Mutating a nanobody against a MoaD/ThiS family protein

The target is a MoaD/ThiS family protein from a Dehalococcoidia bacterium. The site combines a helical surface with neighboring loops and carries many acidic side chains.

Target sequence: MLNAACVDSEGLVEKNVKVKLPLLLRKFAGGQEVVEVAGYDITECLGNLTAQFPGLRRWLFTKQGEVATYVRLFINRRQASVDAELKDGDELLILIAVSGG

Starting nanobody (VHH): QVQLQESGGGLVQAGGSLRLSCAASGRTFIIRMMGWFRQAPGKEREFVAAVRLKTGRTYNADSVKGRFTISRDNAKNTVSLQMNSLKPEDTAVYYCAASRSQLPYPDFFAYWGQGTQVTVSS

The predicted pose of the binder on its target:
Amino acid sequence: MLNAACVDSEGLVEKNVKVKLPLLLRKFAGGQEVVEVAGYDITECLGNLTAQFPGLRRWLFTKQGEVATYVRLFINRRQASVDAELKDGDELLILIAVSGG
Amino acid sequence: QVQLQESGGGLVQAGGSLRLSCAASGRTFIIRMMGWFRQAPGKEREFVAAVRLKTGRTYNADSVKGRFTISRDNAKNTVSLQMNSLKPEDTAVYYCAASRSQLPYPDFFAYWGQGTQVTVSS
Repeated sequence: MLNAACVDSEGLVEKNVKVKLPLLLRKFAGGQEVVEVAGYDITECLGNLTAQFPGLRRWLFTKQGEVATYVRLFINRRQASVDAELKDGDELLILIAVSGG
Repeated sequence: QVQLQESGGGLVQAGGSLRLSCAASGRTFIIRMMGWFRQAPGKEREFVAAVRLKTGRTYNADSVKGRFTISRDNAKNTVSLQMNSLKPEDTAVYYCAASRSQLPYPDFFAYWGQGTQVTVSS
């Protein structure tokens, strides 16, 4: 398993972020609603989250490793892209969009 | 289609250094991560190092940490692996690999070069 021990020192500083999981996914994180993880941006946060809780990986990512289209990501109640930078204390909300199909 | 071409392999004495290079061509705009894997005879292919192309963040296997450094040159669509303090155990075929994912999971690497032999003599 890869780890994130190497960090680009040229201004990339990891932040501690609270990740709020949708109800359906909490069983893969020990039943936790909120998990604290580190990351410079949402991508690293999701990587660290799924490294800690491997069962989340197949729900959040396609087989090619892209974020699944039914996943919605919010920072502090605003929808965000996987490239969005994080601040210490940010809350990342992960939602699963339910479609009629 | 993405094509990867390695260069820089060869024979080197223990304690020496070698620099591998990998050039990406084709539809390179879809690639988010590039890295290196290696496979010694009779062993499974193992991850060595990777770099996230957008941010420059690097990832290294514990077995090479402190000795190998991966770097990128986005203008040339290349990554390099500087290998210092080489040991006979580093002898392997080294493969350049690329992924459409920004996550460093080995099974997300979908594009592969042909490999270049690195041999470290004692």

All structures and outcomes here are computed predictions, not laboratory measurements. Numbering runs sequentially along each chain, without an antibody scheme. Each variant mutates the current lead, the best nanobody so far, in its binding loops (CDRs).

What does Tyr59Asp in CDR2 do to the starting design?

Result: Predicted affinity falls sharply. The tyrosine only grazes target Glu44, yet the variant has no reliable binding pose. Repulsion between the new aspartate and that glutamate may contribute.

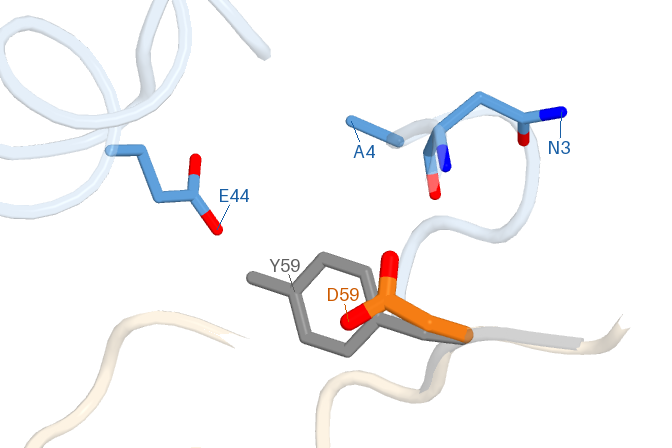
Tyr59Asp laid onto the earlier pose, with the old side chain gray, the new one orange, and target Asn3, Ala4 and Glu44 blue. These views use one predicted model apiece and draw its polar contacts as dashes; some don't hold up in repeat predictions, and the text doesn't count them.

How does Thr58Arg in CDR2 fare with Gln102Leu in CDR3?

Result: The variant ranks higher and becomes the current lead. Binder Arg58 brushes target Cys6 and Asp8, where threonine had no stable contact. Binder Leu102 still rests against target Thr43 but gives up glutamine's hydrogen bond to target Asp83. Nearby, binder Leu103 gains contact with target Glu44, while binder Lys54 and Tyr105 lose some contacts. Neither mutation can be credited alone.

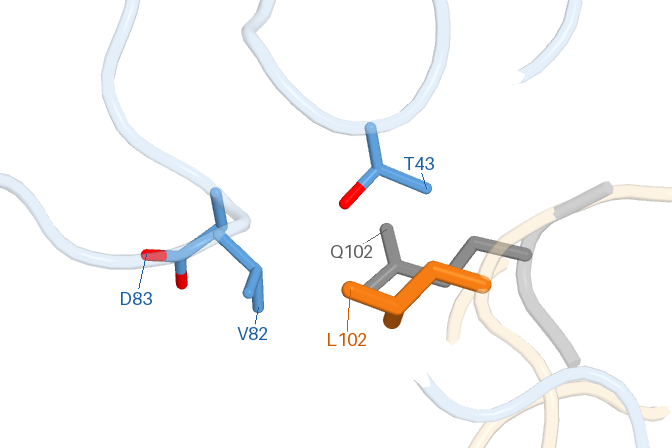
Gln102Leu beside target Thr43, Val82 and Asp83.

What follows from Pro106Glu in CDR3?

Result: This mutation is expected to enhance affinity and joins the current lead. Neither the proline in the preceding lead nor the glutamate touches the target consistently, so contacts do not explain the gain.

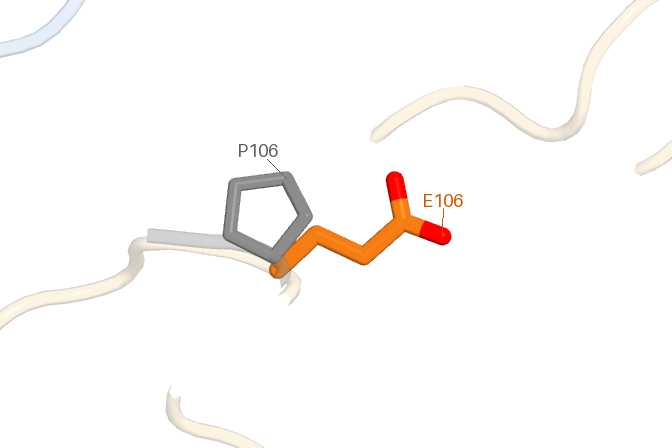
Pro106Glu, with no target residue close enough to draw.

What if CDR3 takes Leu103Glu, Asp107Asn and Phe108Tyr together?

Result: The variant ranks much lower. Binder Leu103 lay against target Thr43, Glu44 and Phe61; glutamate keeps only Phe61 and adds a salt bridge to target Arg57. Binder Asn107 loses aspartate's bridge to that arginine, and binder Tyr108 hydrogen-bonds to it where phenylalanine packed against it. The new polar contacts apparently cannot repay what is lost.

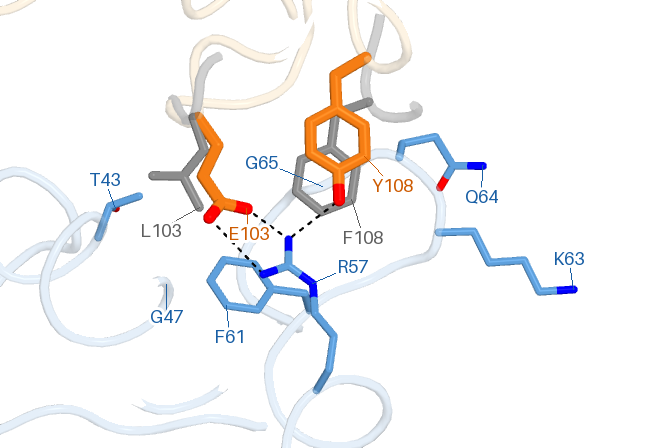
Phe108Tyr and Leu103Glu among target Thr43, Arg57, Phe61, Gln64 and Gly65.

How do Tyr59Arg in CDR2 and Ser99Leu in CDR3 compare with the current lead?

Result: Predicted affinity drops steeply, and no dependable pose emerges. In the lead, binder Tyr59 packs against and hydrogen-bonds to target Glu44, while binder Ser99 skims target Gln64. Variants with either charge at position 59 fare poorly, suggesting that tyrosine's ring and hydroxyl matter, although Ser99Leu may share the blame here.

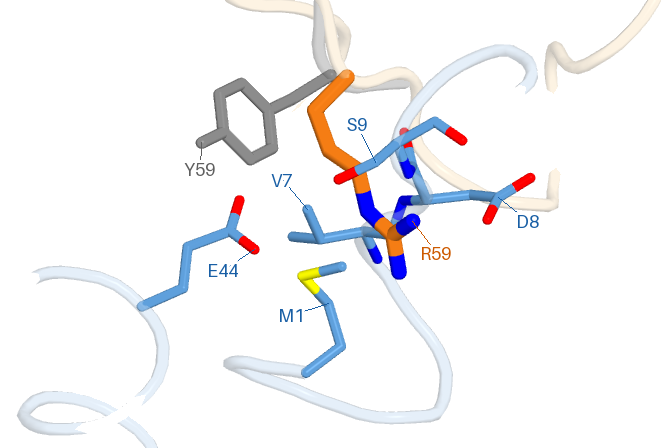
Tyr59Arg laid onto the earlier pose, near target Val7, Asp8, Ser9 and Glu44.

What happens with Arg100Phe and Tyr105Asn in CDR3?

Result: The pair is expected to reduce affinity greatly. Binder Phe100 still meets target Gln64 but loses arginine's packing and salt bridge with target Glu66. Binder Asn105 only brushes target Arg57, whereas tyrosine hydrogen-bonded to the backbone of target Gly47. Either loss could matter.

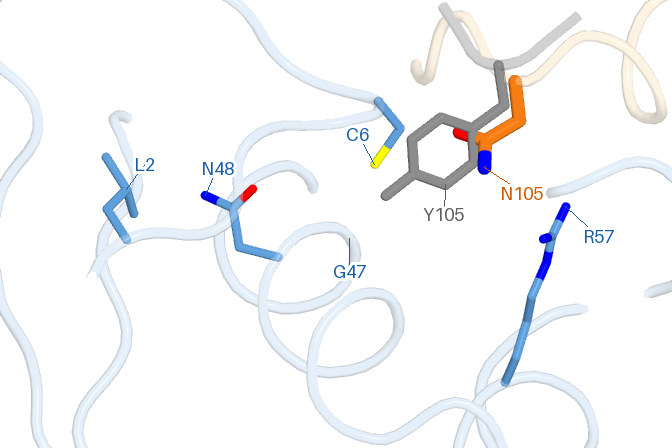
Tyr105Asn near target Gly47, Asn48 and Arg57.

Where does Pro104Val in CDR3 rank?

Result: It ranks far lower. Valine sits more fully against target Leu2 than proline did, but other contacts shift: binder Tyr105 gains hydrogen bonds, while binder Arg100 and Leu103 stop packing against target Glu66 and Glu44, respectively. Proline restricts the backbone and may hold this loop in a useful shape.

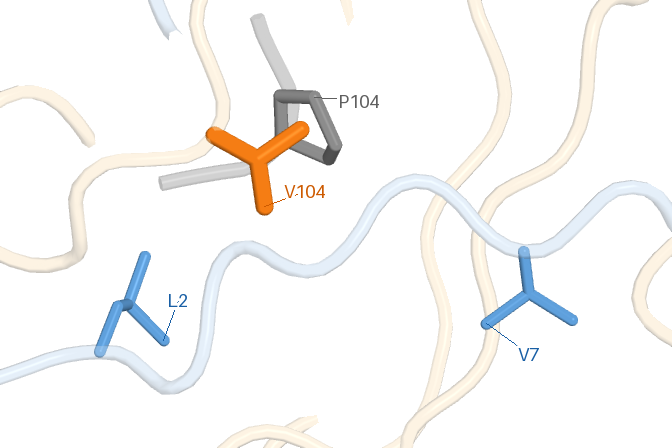
Pro104Val beside target Leu2 and Val7.

What about Phe29Asp in CDR1?

Result: Predicted affinity is essentially unchanged, and the mutation is not kept. Neither side chain makes lasting contact with the target, which probably explains why so different a residue is tolerated.

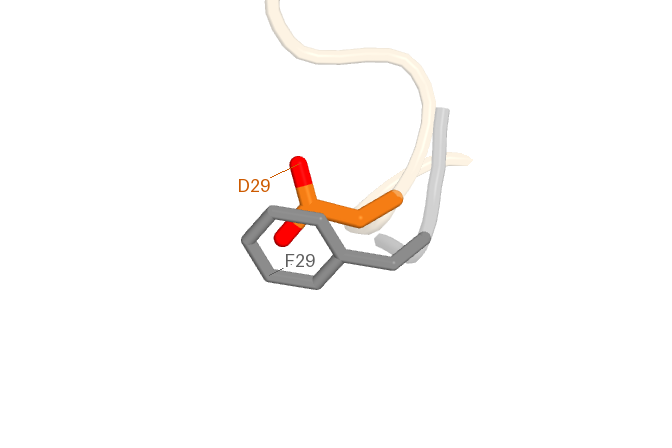
Phe29Asp, with no target residue within drawing distance.

How does the design respond to Arg52His in CDR2?

Result: Predicted affinity falls markedly. Arginine formed a salt bridge with target Asp41, whereas the shorter, mostly neutral histidine just reaches target Thr43. Binder Tyr59 also loses its hold on target Glu44. This acidic patch seems to need a long, positive side chain.

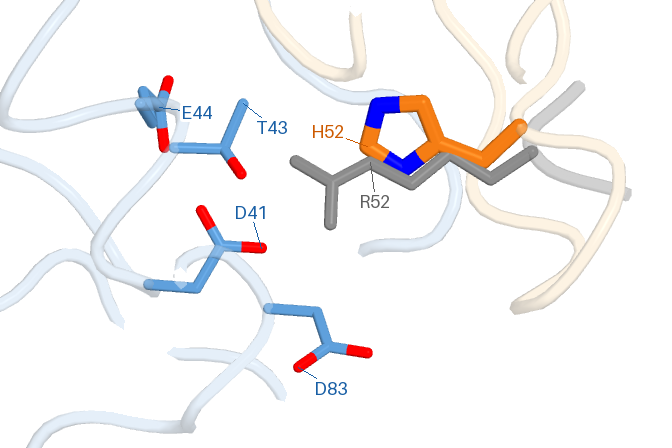
Arg52His with target Asp41, Thr43, Glu44 and Asp83.

What comes of pairing Leu103Gly with Phe108Asp in CDR3?

Result: The variant ranks far lower and cannot be placed on the target with confidence. Binder Leu103 covered target Thr43, Glu44 and Phe61, and binder Phe108 lay against target Arg57, Gln64 and Gly65. Removing both hydrophobic side chains likely strips away central packing.

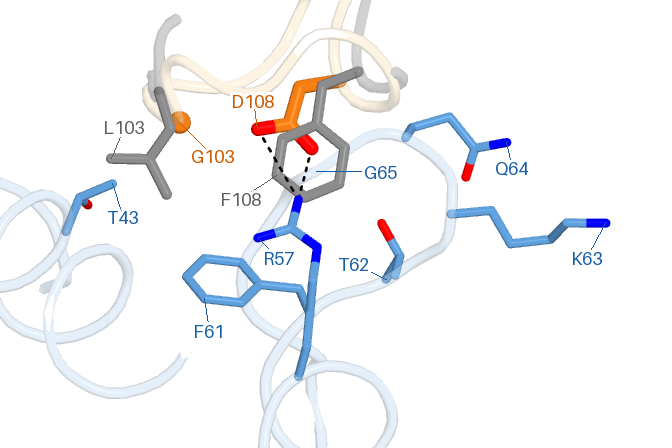
Phe108Asp and Leu103Gly near target Thr43, Arg57, Phe61, Gln64 and Gly65.

What if Arg57Lys in CDR2 accompanies Arg100Leu and Tyr105Ile in CDR3?

Result: The combination is expected to reduce affinity substantially. Binder Lys57 preserves the salt bridge to target Glu44 but not arginine's packing against target Leu12 and Tyr40. Binder Leu100 touches target Glu66 without pairing with its charge, and binder Ile105 cannot supply the hydrogen bond to target Gly47. The individual costs cannot be separated.

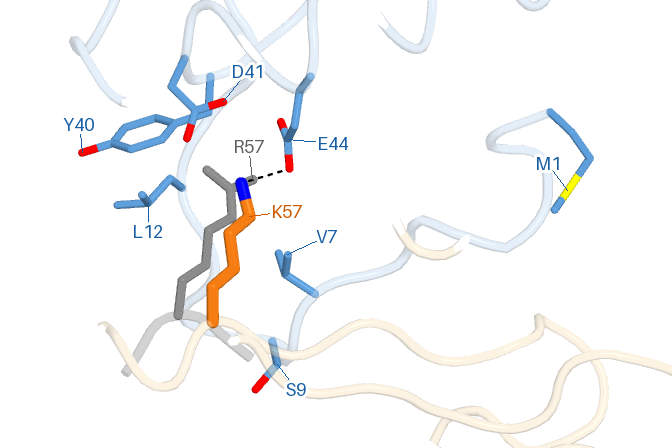
Binder Arg57Lys near target Leu12, Tyr40, Asp41 and Glu44.

What is the effect of Leu102Phe in CDR3?

Result: There is a large fall in predicted affinity. The ring keeps contact with target Thr43 and adds target Val82, but target Glu44 loses its hydrogen bond from binder Tyr59 and its packing with binder Leu103. The extra bulk may push neighboring parts of the interface out of place.

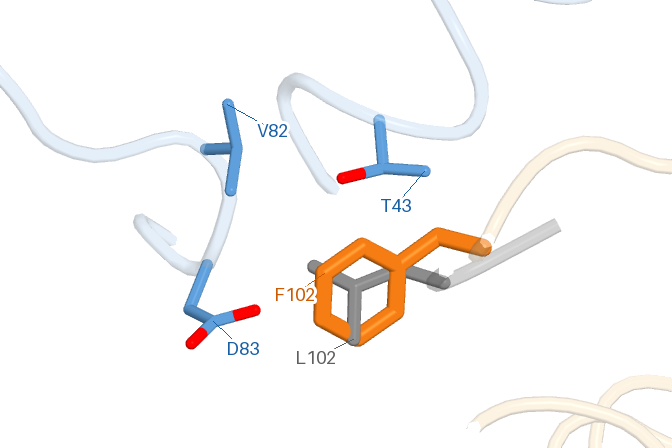
Leu102Phe beside target Thr43, Val82 and Asp83.

How do Arg57Phe in CDR2 and Ser99Asn in CDR3 perform?

Result: They rank much lower, with no trustworthy pose. Binder Arg57 lay against target Leu12 and Tyr40 and paired with target Glu44, a salt bridge phenylalanine cannot make. That is a plausible cause, but binder Ser99, despite only grazing target Gln64, may also need to stay small.

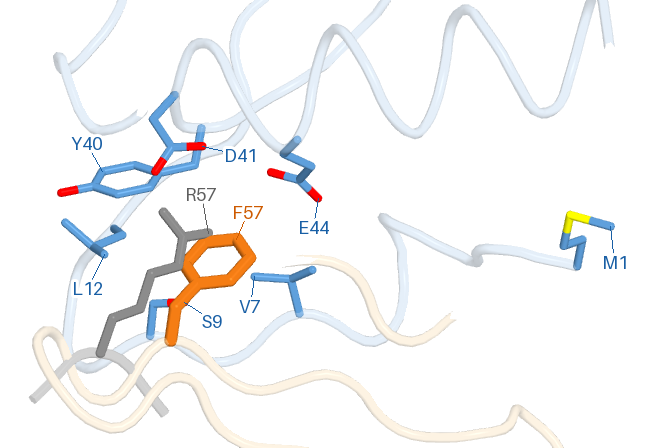
Binder Arg57Phe near target Leu12, Tyr40, Asp41 and Glu44.

What happens when Arg58Lys in CDR2 joins Tyr105Trp and Asp107Glu in CDR3?

Result: Predicted affinity rises, making this the current lead. At binder position 58, the salt bridge that arginine had formed with target Glu10 gives way to packing and a hydrogen bond between their backbones. Binder Trp105 trades tyrosine's hydrogen bond for broad contact with target Asn3, Gly47 and Arg57. The longer binder Glu107 retains the salt bridge to target Arg57 and also lies against it. Added packing may explain the gain, which belongs to the mutations as a group.

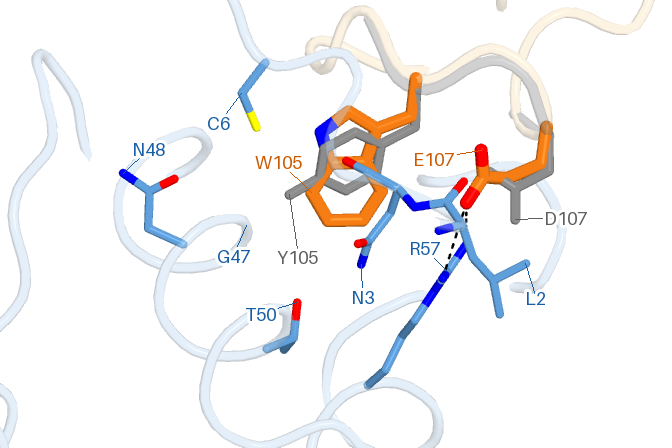
Tyr105Trp and Asp107Glu with target Asn3, Gly47, Thr50 and Arg57.

How does Ser101Leu in CDR3 affect this lead?

Result: The variant ranks far lower and lacks a reliable pose. Serine nestles against target Gly65 and hydrogen-bonds to its backbone. Leucine has no hydroxyl and is probably too large for so close an approach.

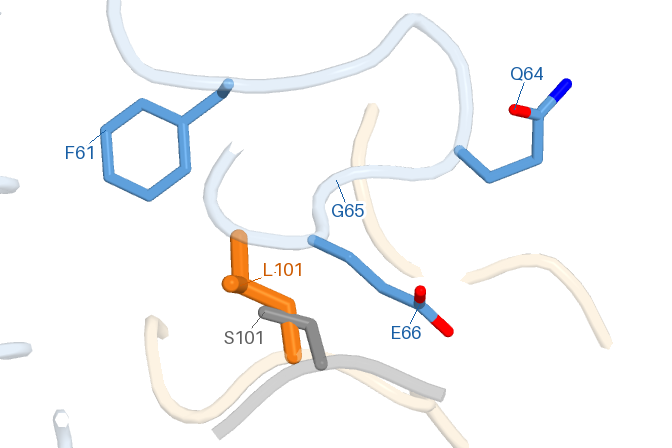
Ser101Leu beside target Phe61, Gln64, Gly65 and Glu66.

What does Trp105Asp do in CDR3?

Result: It is expected to reduce affinity sharply. Tryptophan's contacts with target Asn3, Gly47 and Arg57 disappear, and aspartate meets only target Met1. No salt bridge to the arginine appears, suggesting that a broad ring serves better here than a complementary charge.

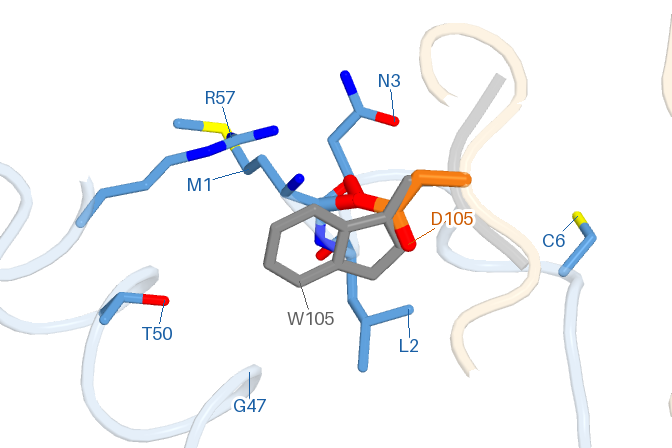
Trp105Asp near target Met1, Asn3, Gly47 and Arg57.

Where do Arg57Thr in CDR2 and Trp105Leu in CDR3 take the design?

Result: Predicted affinity falls a long way. Binder Thr57 loses the current lead's salt bridges to target Asp41 and Glu44 and scarcely reaches target Leu12 and Tyr40. Binder Leu105 only skims target Arg57. Both replacements seem too small to keep the packing, and threonine also lacks the charge.

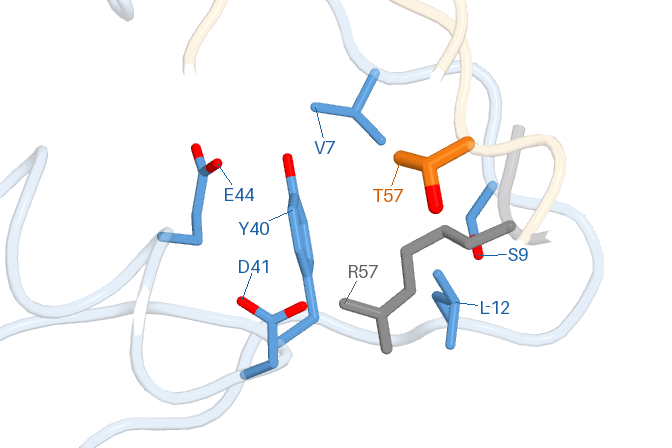
Binder Arg57Thr near target Leu12, Tyr40, Asp41 and Glu44.

The best design overall carries Thr58Lys, Gln102Leu, Tyr105Trp, Pro106Glu and Asp107Glu relative to the start. It ranks far higher than the starting nanobody, and its interface is predicted with confidence.

Final sequence: QVQLQESGGGLVQAGGSLRLSCAASGRTFIIRMMGWFRQAPGKEREFVAAVRLKTGRKYNADSVKGRFTISRDNAKNTVSLQMNSLKPEDTAVYYCAASRSLLPWEEFFAYWGQGTQVTVSS

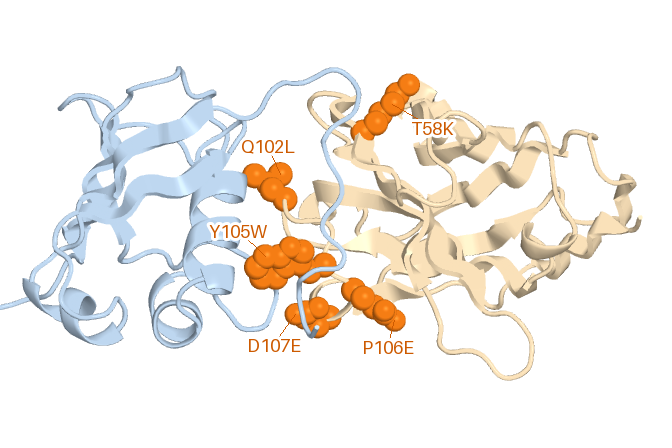
The final complex, with the target pale blue, the binder pale orange and side chains that differ from the start as orange spheres.

Against this target, the predictions favor long, positive side chains facing the acidic surface: binder Arg52 and Arg57 at target Asp41 and Glu44, binder Lys54 at target Asp83, and binder Arg100 at target Glu66. Of these, only Arg52 is tested alone, and Lys54 is untested. Binder Tyr59 adds a ring and a hydrogen bond at target Glu44, while binder Lys58 lies along target Glu10.

In CDR3, they favor a small Ser101 against target Gly65, leucines at 102 and 103 by target Thr43, proline at 104 and glutamate at the noncontacting position 106. Binder Trp105, Glu107 and Phe108 surround target Arg57 with aromatic surface and a negative charge. The predictions argue against shortening or neutralizing the interface arginines at binder positions 52, 57 and 100, placing a charge at 59, enlarging 101 or 102, or putting acids at 103, 105 or 108.